User: The target is a GNAT family acetyltransferase from Vibrionaceae: MCTLELAMSSDFDDYLCLKSEPSNIYWSGFSSAPEREKLKQHFLAALNNKTRDVYLLKESEKVIGYLYIDYLLEGNTAELAYGISELQAGRGLAKLMIGFALEKIPSDIDIQIAWIAESNIPSIKTIEALGFNNTADVEYRDLAQFTSKVKFTKFTRNNKN

The starting design is an 86-residue minibinder: GEFTIIIDLGDREEDVRVYIYSDEPIASERLEAALLRFGRRVRRTGDFNEEDAEYLKRLIALYVGDVEFEDIRLEGDRIIARLRRR

The two are predicted to dock like this:
């Protein structure tokens, strides 16, 4: 049984392992595994950020995924970003995790969004299955392991108020 | 109109309470939910700094509209905002 739990500072070592997996390095835009002390600084800052919730997906106390919810005043929006452990691929865990997160979003929020790279087909399929729709809004981002800018598309879902 | 908003942080996140005192009627359900969310985050982090106060002003204005803030401060475990709506 998986649970989605708010991260605590004591979760950092597990979080580091997760963020150091190749797929998470790749889509987070890192050139290599994150440096421990720098990532710790960012993790602790995220835990103290009053407009961001940091969640960990846990199965039998093992951290197998992460998910951020950023609350944006513009558009009264909750923005999701997430990753699942490569070792857990093919189990439908991203859909499960995001589903849990959607139920935690408060009633004062109007819209959920996610920015997904157009080449990240598994992620796109996952969020479309959860009722997100492509908006045609695009951003081009520099990710360290890419030689040219990567096209990201915004997906949106109306919150259940 | 004049508003006093109190976010009582309590001991834990689930103990946070929101009180809105106003001399005019307002549709407050969404504002109360937003203030409750904000208060729970303040309880979780344990601090309320100038950046948080500026965020709170913008959050309130999102629901109340054009307002002028007379006072916003933390007293003990209570965040108190006094404002006037134009």

How does it sit?

Reply: All structures and binding outcomes here are computational estimates, not measurements. Two binder helices lie against a largely loop-built site. On the first, Arg30 and Arg37 pair with the target's Asp110 and Asp108, and Arg41 and Arg44 with its Asp53. The binder's Asp47 and Asp52 form salt bridges with target Lys50. On the second helix, Tyr55, Arg58 and Leu59 gather around target Leu73.

User: What does A33L/L59A do?

Reply: It is expected to hurt. The binder's Ala33 sits against target Asp108 and its Leu59 against Leu73, but the mutant has no reliable pose. Crowding at 33 or lost hydrophobic contact at 59 could be responsible.

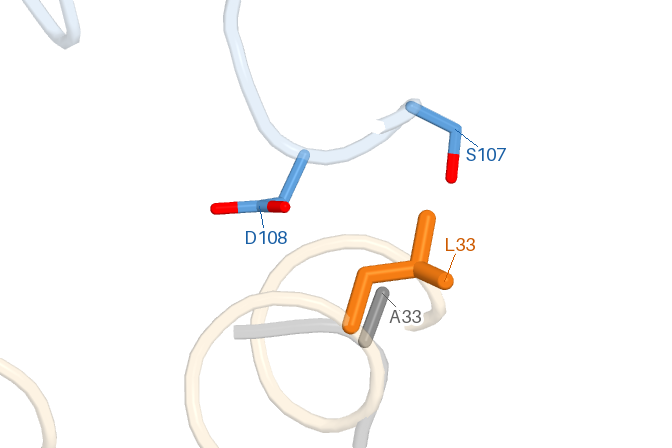
A33L laid onto the earlier design's pose near target Ser107 and Asp108, with the old side chain gray, the new one orange and target residues blue. Dashes in these pictures mark polar contacts in a single prediction; the text goes by what most predictions agree on, which may be fewer bonds.

User: And Y55R?

Reply: Computed binding goes down. The binder's Tyr55 rests on target Thr51 and Leu73. The mutant cannot be placed with confidence, but a flexible, charged chain plausibly covers that patch less well than a ring.

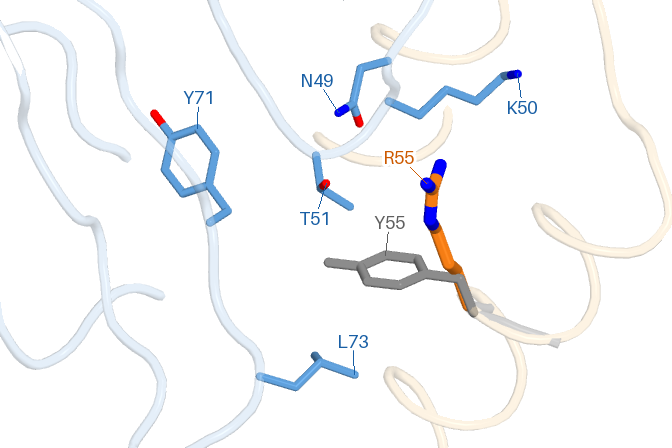
Y55R overlaid on the earlier pose, near target Thr51 and Leu73.

User: What about R41K?

Reply: This edit is expected to help, making the mutant the best design so far. Like arginine, the binder's Lys41 pairs with target Asp53 and leans on Lys50. It gives up touching Tyr71 and trades a hydrogen bond to the Lys50 backbone for bonds to the backbones of Asn49 and Arg52. Its compact tip may fit those carbonyls better. The binder's Arg44 also gains contact with target Leu6.

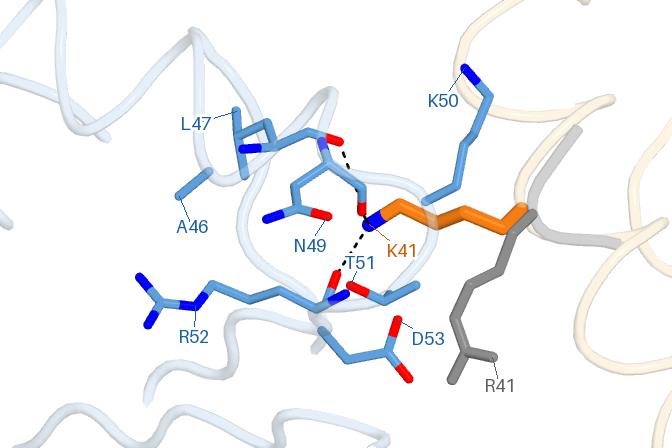
R41K among target Asn49, Lys50, Arg52 and Asp53.

User: How does R37F/F38M fare?

Reply: Computed binding falls sharply, and no dependable pose emerges. The binder's Arg37 lies on target Tyr71 and Pro106 and pairs with Asp108, while its Phe38 only grazes Lys50. Phenylalanine cannot make that salt bridge, a likely cost, though the two edits are not separated.

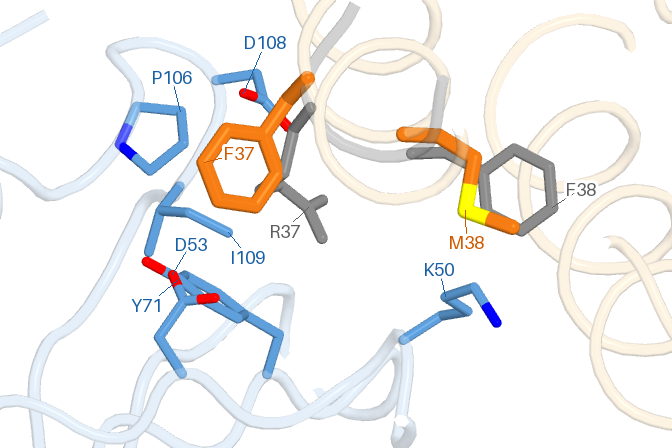
R37F/F38M with target Lys50, Tyr71, Pro106 and Asp108.

User: What happens with Y55W?

Reply: It is expected to hurt. Tryptophan touches target Thr51 and Leu73 just as tyrosine does, while the binder's Ala34 loses contact with Asp108. The larger ring might nudge the binder, but the contacts offer no clear explanation.

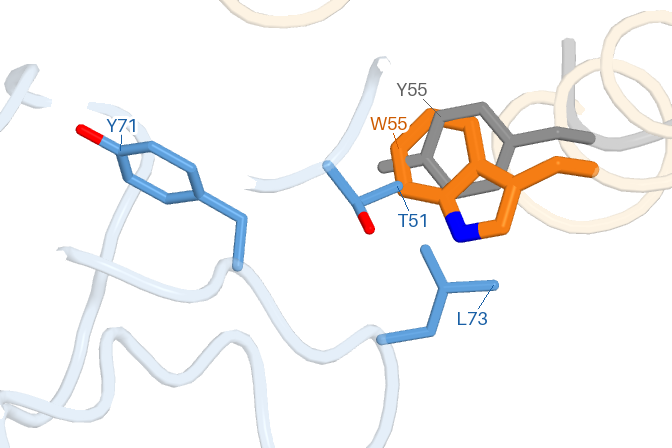
Y55W beside target Thr51, Tyr71 and Leu73.

User: And R30A/K41Q?

Reply: Computed binding drops steeply, leaving the pose uncertain. The binder's Arg30 pairs with target Asp110 and hydrogen-bonds to the Asp108 backbone, and its Lys41 pairs with Asp53. Both positive charges disappear, so either loss could matter.

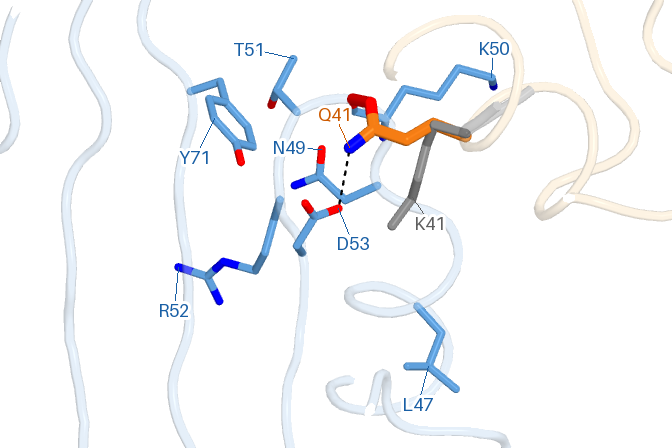
K41Q near target Asn49, Lys50, Arg52 and Asp53.

User: What about K41Q/D52E?

Reply: This pair is expected to hurt badly, with no trustworthy pose. Glutamine removes the charge facing target Asp53, while glutamate lengthens the binder side chain that pairs with target Lys50. This mutant alone cannot apportion the blame.

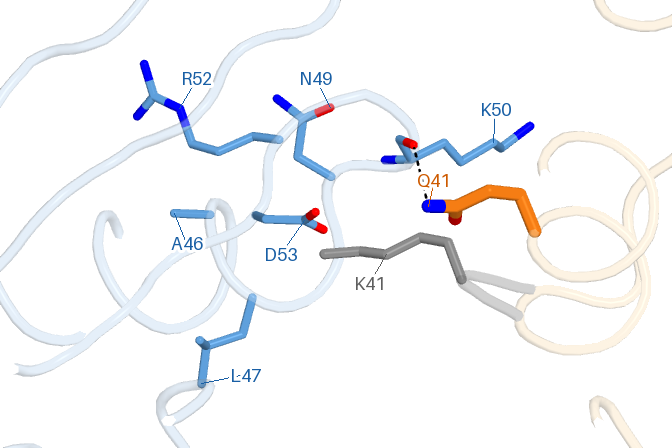
K41Q with target Lys50, Arg52 and Asp53.

User: How about D52S/L59M?

Reply: Computed binding goes far down, and the mutant has no settled placement. Serine cannot keep the salt bridge from the binder's Asp52 to target Lys50, whereas methionine remains hydrophobic, like the leucine that meets target Leu73. The lost charge seems the likelier cause.

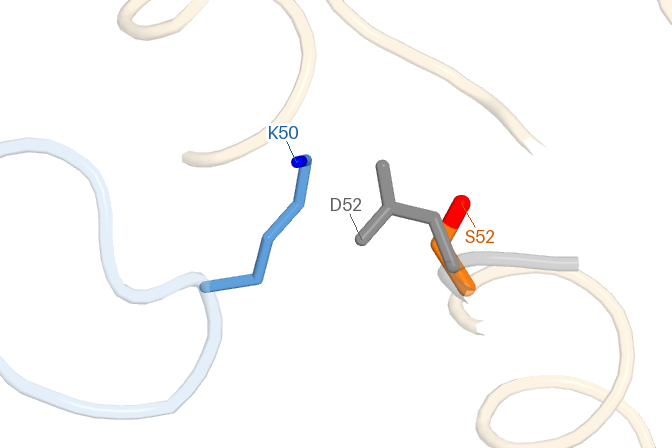
D52S next to target Lys50.

User: And D52E alone?

Reply: It is expected to hurt greatly, and again no reliable pose results. Glutamate keeps the charge but adds a carbon, so pairing with target Lys50 appears to depend on aspartate's exact reach. This edit could by itself account for the K41Q/D52E result.

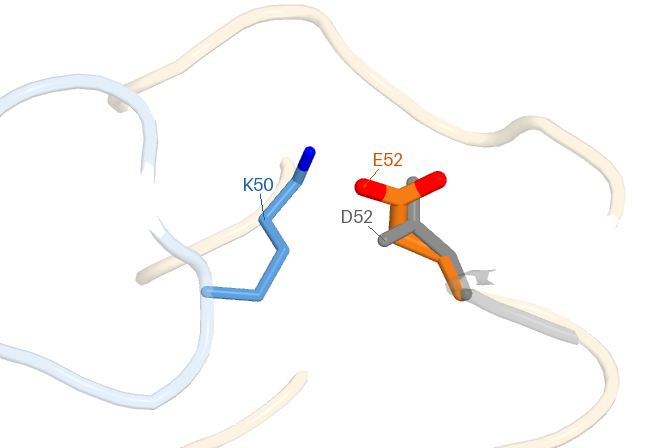
D52E overlaid on the earlier pose, beside target Lys50.

User: What does R30K/D47N do?

Reply: Computed binding goes up, and both edits join R41K in the best design so far. The binder's Lys30 keeps the salt bridge to target Asp110 and touches Asp108, though without arginine's hydrogen bond to that backbone. In the binder's loop, Asn47 exchanges a salt bridge with target Lys50 for hydrogen bonds to Asn48 and Lys50, including one through backbone. That network may suit the loop better, but neither edit is tested alone.

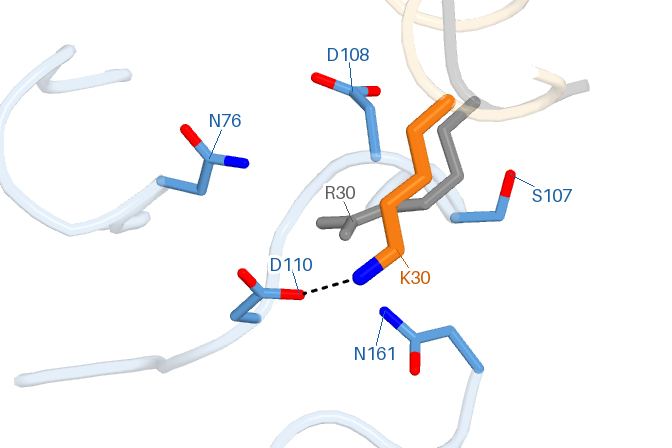
R30K near target Asn76, Asp108 and Asp110.

User: And R58E/L62Y?

Reply: This is expected to help a great deal, so the mutant becomes the best design so far. The binder's Leu62 only brushes target Leu73 and Asn76, whereas Tyr62 lies against Leu73 and hydrogen-bonds to its backbone. Glu58 touches Leu73 less than arginine does, and the binder's Ala34 and Arg37 lose contact with target Asp108 and Pro106, respectively. Tyrosine's ring and hydroxyl offer a plausible explanation, though the gain belongs to the pair.

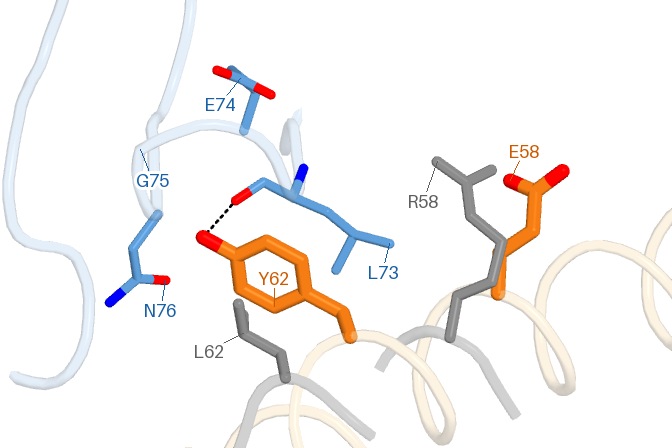
R58E/L62Y along target Leu73, Glu74, Gly75 and Asn76.

User: What about Y19H?

Reply: Computed binding holds about level, and the edit is not kept. Position 19 lies on the binder's second strand, where neither side chain makes steady contact with the target.

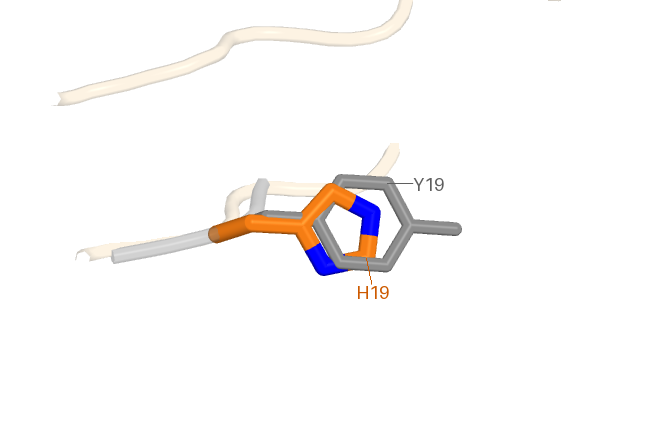
Y19H, with no target residue close enough to be drawn.

User: How does R37H fare?

Reply: It is expected to hurt severely. Histidine touches target Tyr71 and Pro106 but loses arginine's salt bridge to Asp108. The binder's Tyr62 also loses its hydrogen bond to the target's Leu73 backbone. Added contacts, binder Ala34 with Asp108 and Tyr62 with Asn76, apparently do not compensate. Together with the phenylalanine mutant, this suggests position 37 needs a long, positive side chain.

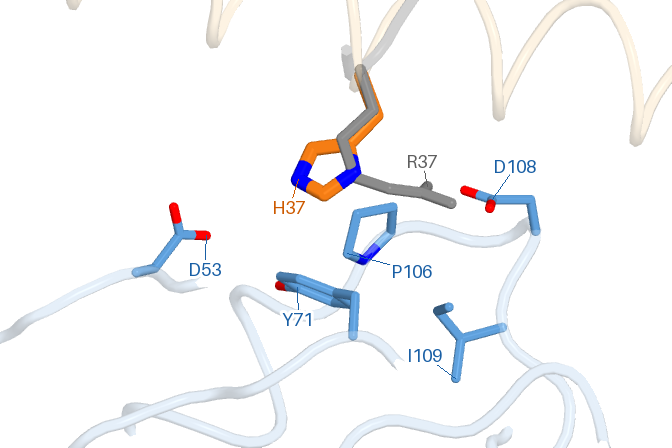
R37H near target Tyr71, Pro106 and Asp108.

User: And F3A/L59M?

Reply: Computed binding rises, giving a new best design so far. Position 3, on the binder's first strand, has no steady target contact either way, and Met59 meets target Leu73 as leucine does. The binder's Lys30 gains a hydrogen bond to the target's Asp108 backbone, but the contacts do not reveal which edit is responsible. Methionine is evidently tolerated here, which points further toward serine as the trouble in D52S/L59M.

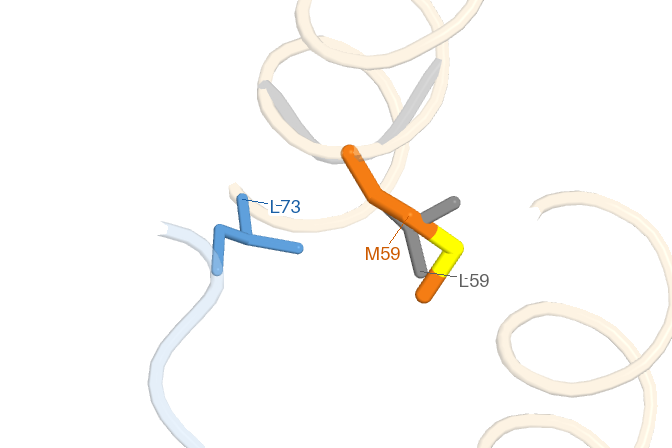
L59M against target Leu73.

User: What happens with A33T/K41R?

Reply: Computed binding goes down a long way, so neither edit is kept. Threonine still touches target Asp108. Arginine keeps the Asp53 salt bridge but bonds to the Lys50 backbone instead of those of Asn49 and Arg52. Also lost are the backbone hydrogen bonds linking binder Lys30 to Asp108 and binder Asn47 to Lys50, and Tyr62's contact with target Glu74. This fits the earlier preference for lysine at 41, though threonine may contribute.

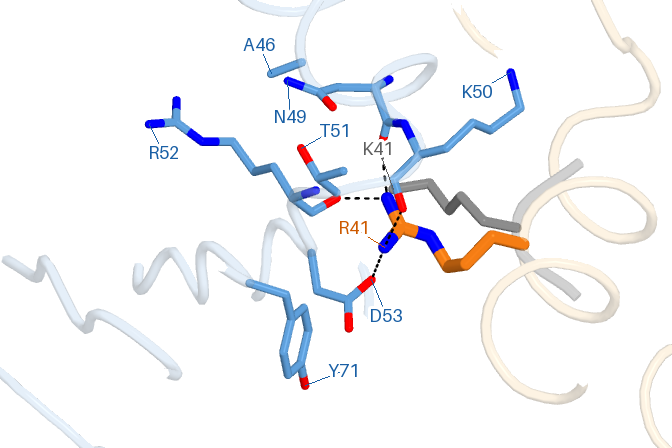
K41R among target Asn49, Lys50, Arg52 and Asp53.

User: Which design is best overall, and what does this target want?

Reply: The best carries F3A/R30K/R41K/D47N/R58E/L59M/L62Y, and its predicted binding is far better than the starting design's: GEATIIIDLGDREEDVRVYIYSDEPIASEKLEAALLRFGRKVRRTGNFNEEDAEYLKEMIAYYVGDVEFEDIRLEGDRIIARLRRR

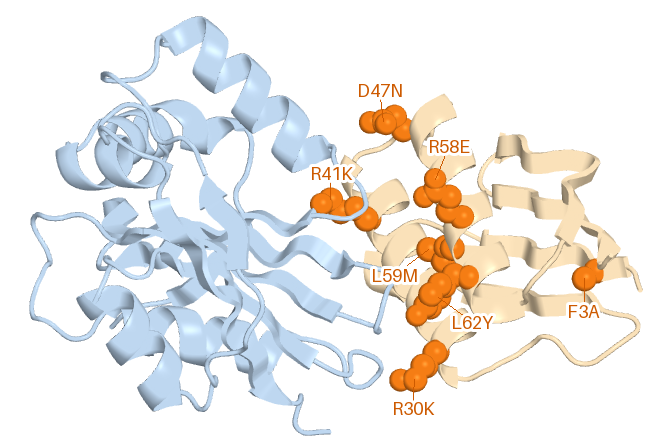
The final complex, with the target pale blue, the binder pale orange and side chains that differ from the start as orange spheres.

The predictions favor positive side chains along the binder's first helix, facing the target's aspartates: Lys30 for Asp110, Arg37 for Asp108, and Lys41 and Arg44 for Asp53. At 41, lysine is preferred to arginine, probably because it bonds to the backbone at both Asn49 and Arg52.

Around target Lys50, they favor the binder's short, acidic Asp52, with Asn47 supplying hydrogen bonds. Around target Leu73, they favor Tyr55, a hydrophobic residue such as methionine at 59, and Tyr62, which in the final design bonds to the backbones of target Leu73 and Gly75. The binder's Tyr63 adds a hydrogen bond to target Asn76. The residues at 30, 47, 59 and 62 arrive in paired edits, so their individual worth is less certain.

In the binder, the predictions argue against glutamate at 52, arginine or tryptophan at 55, and a ring in place of Arg37. More tentatively, since the evidence comes only from pairs, they discourage enlarging Ala33 or removing the charge at 30, 41 or 52.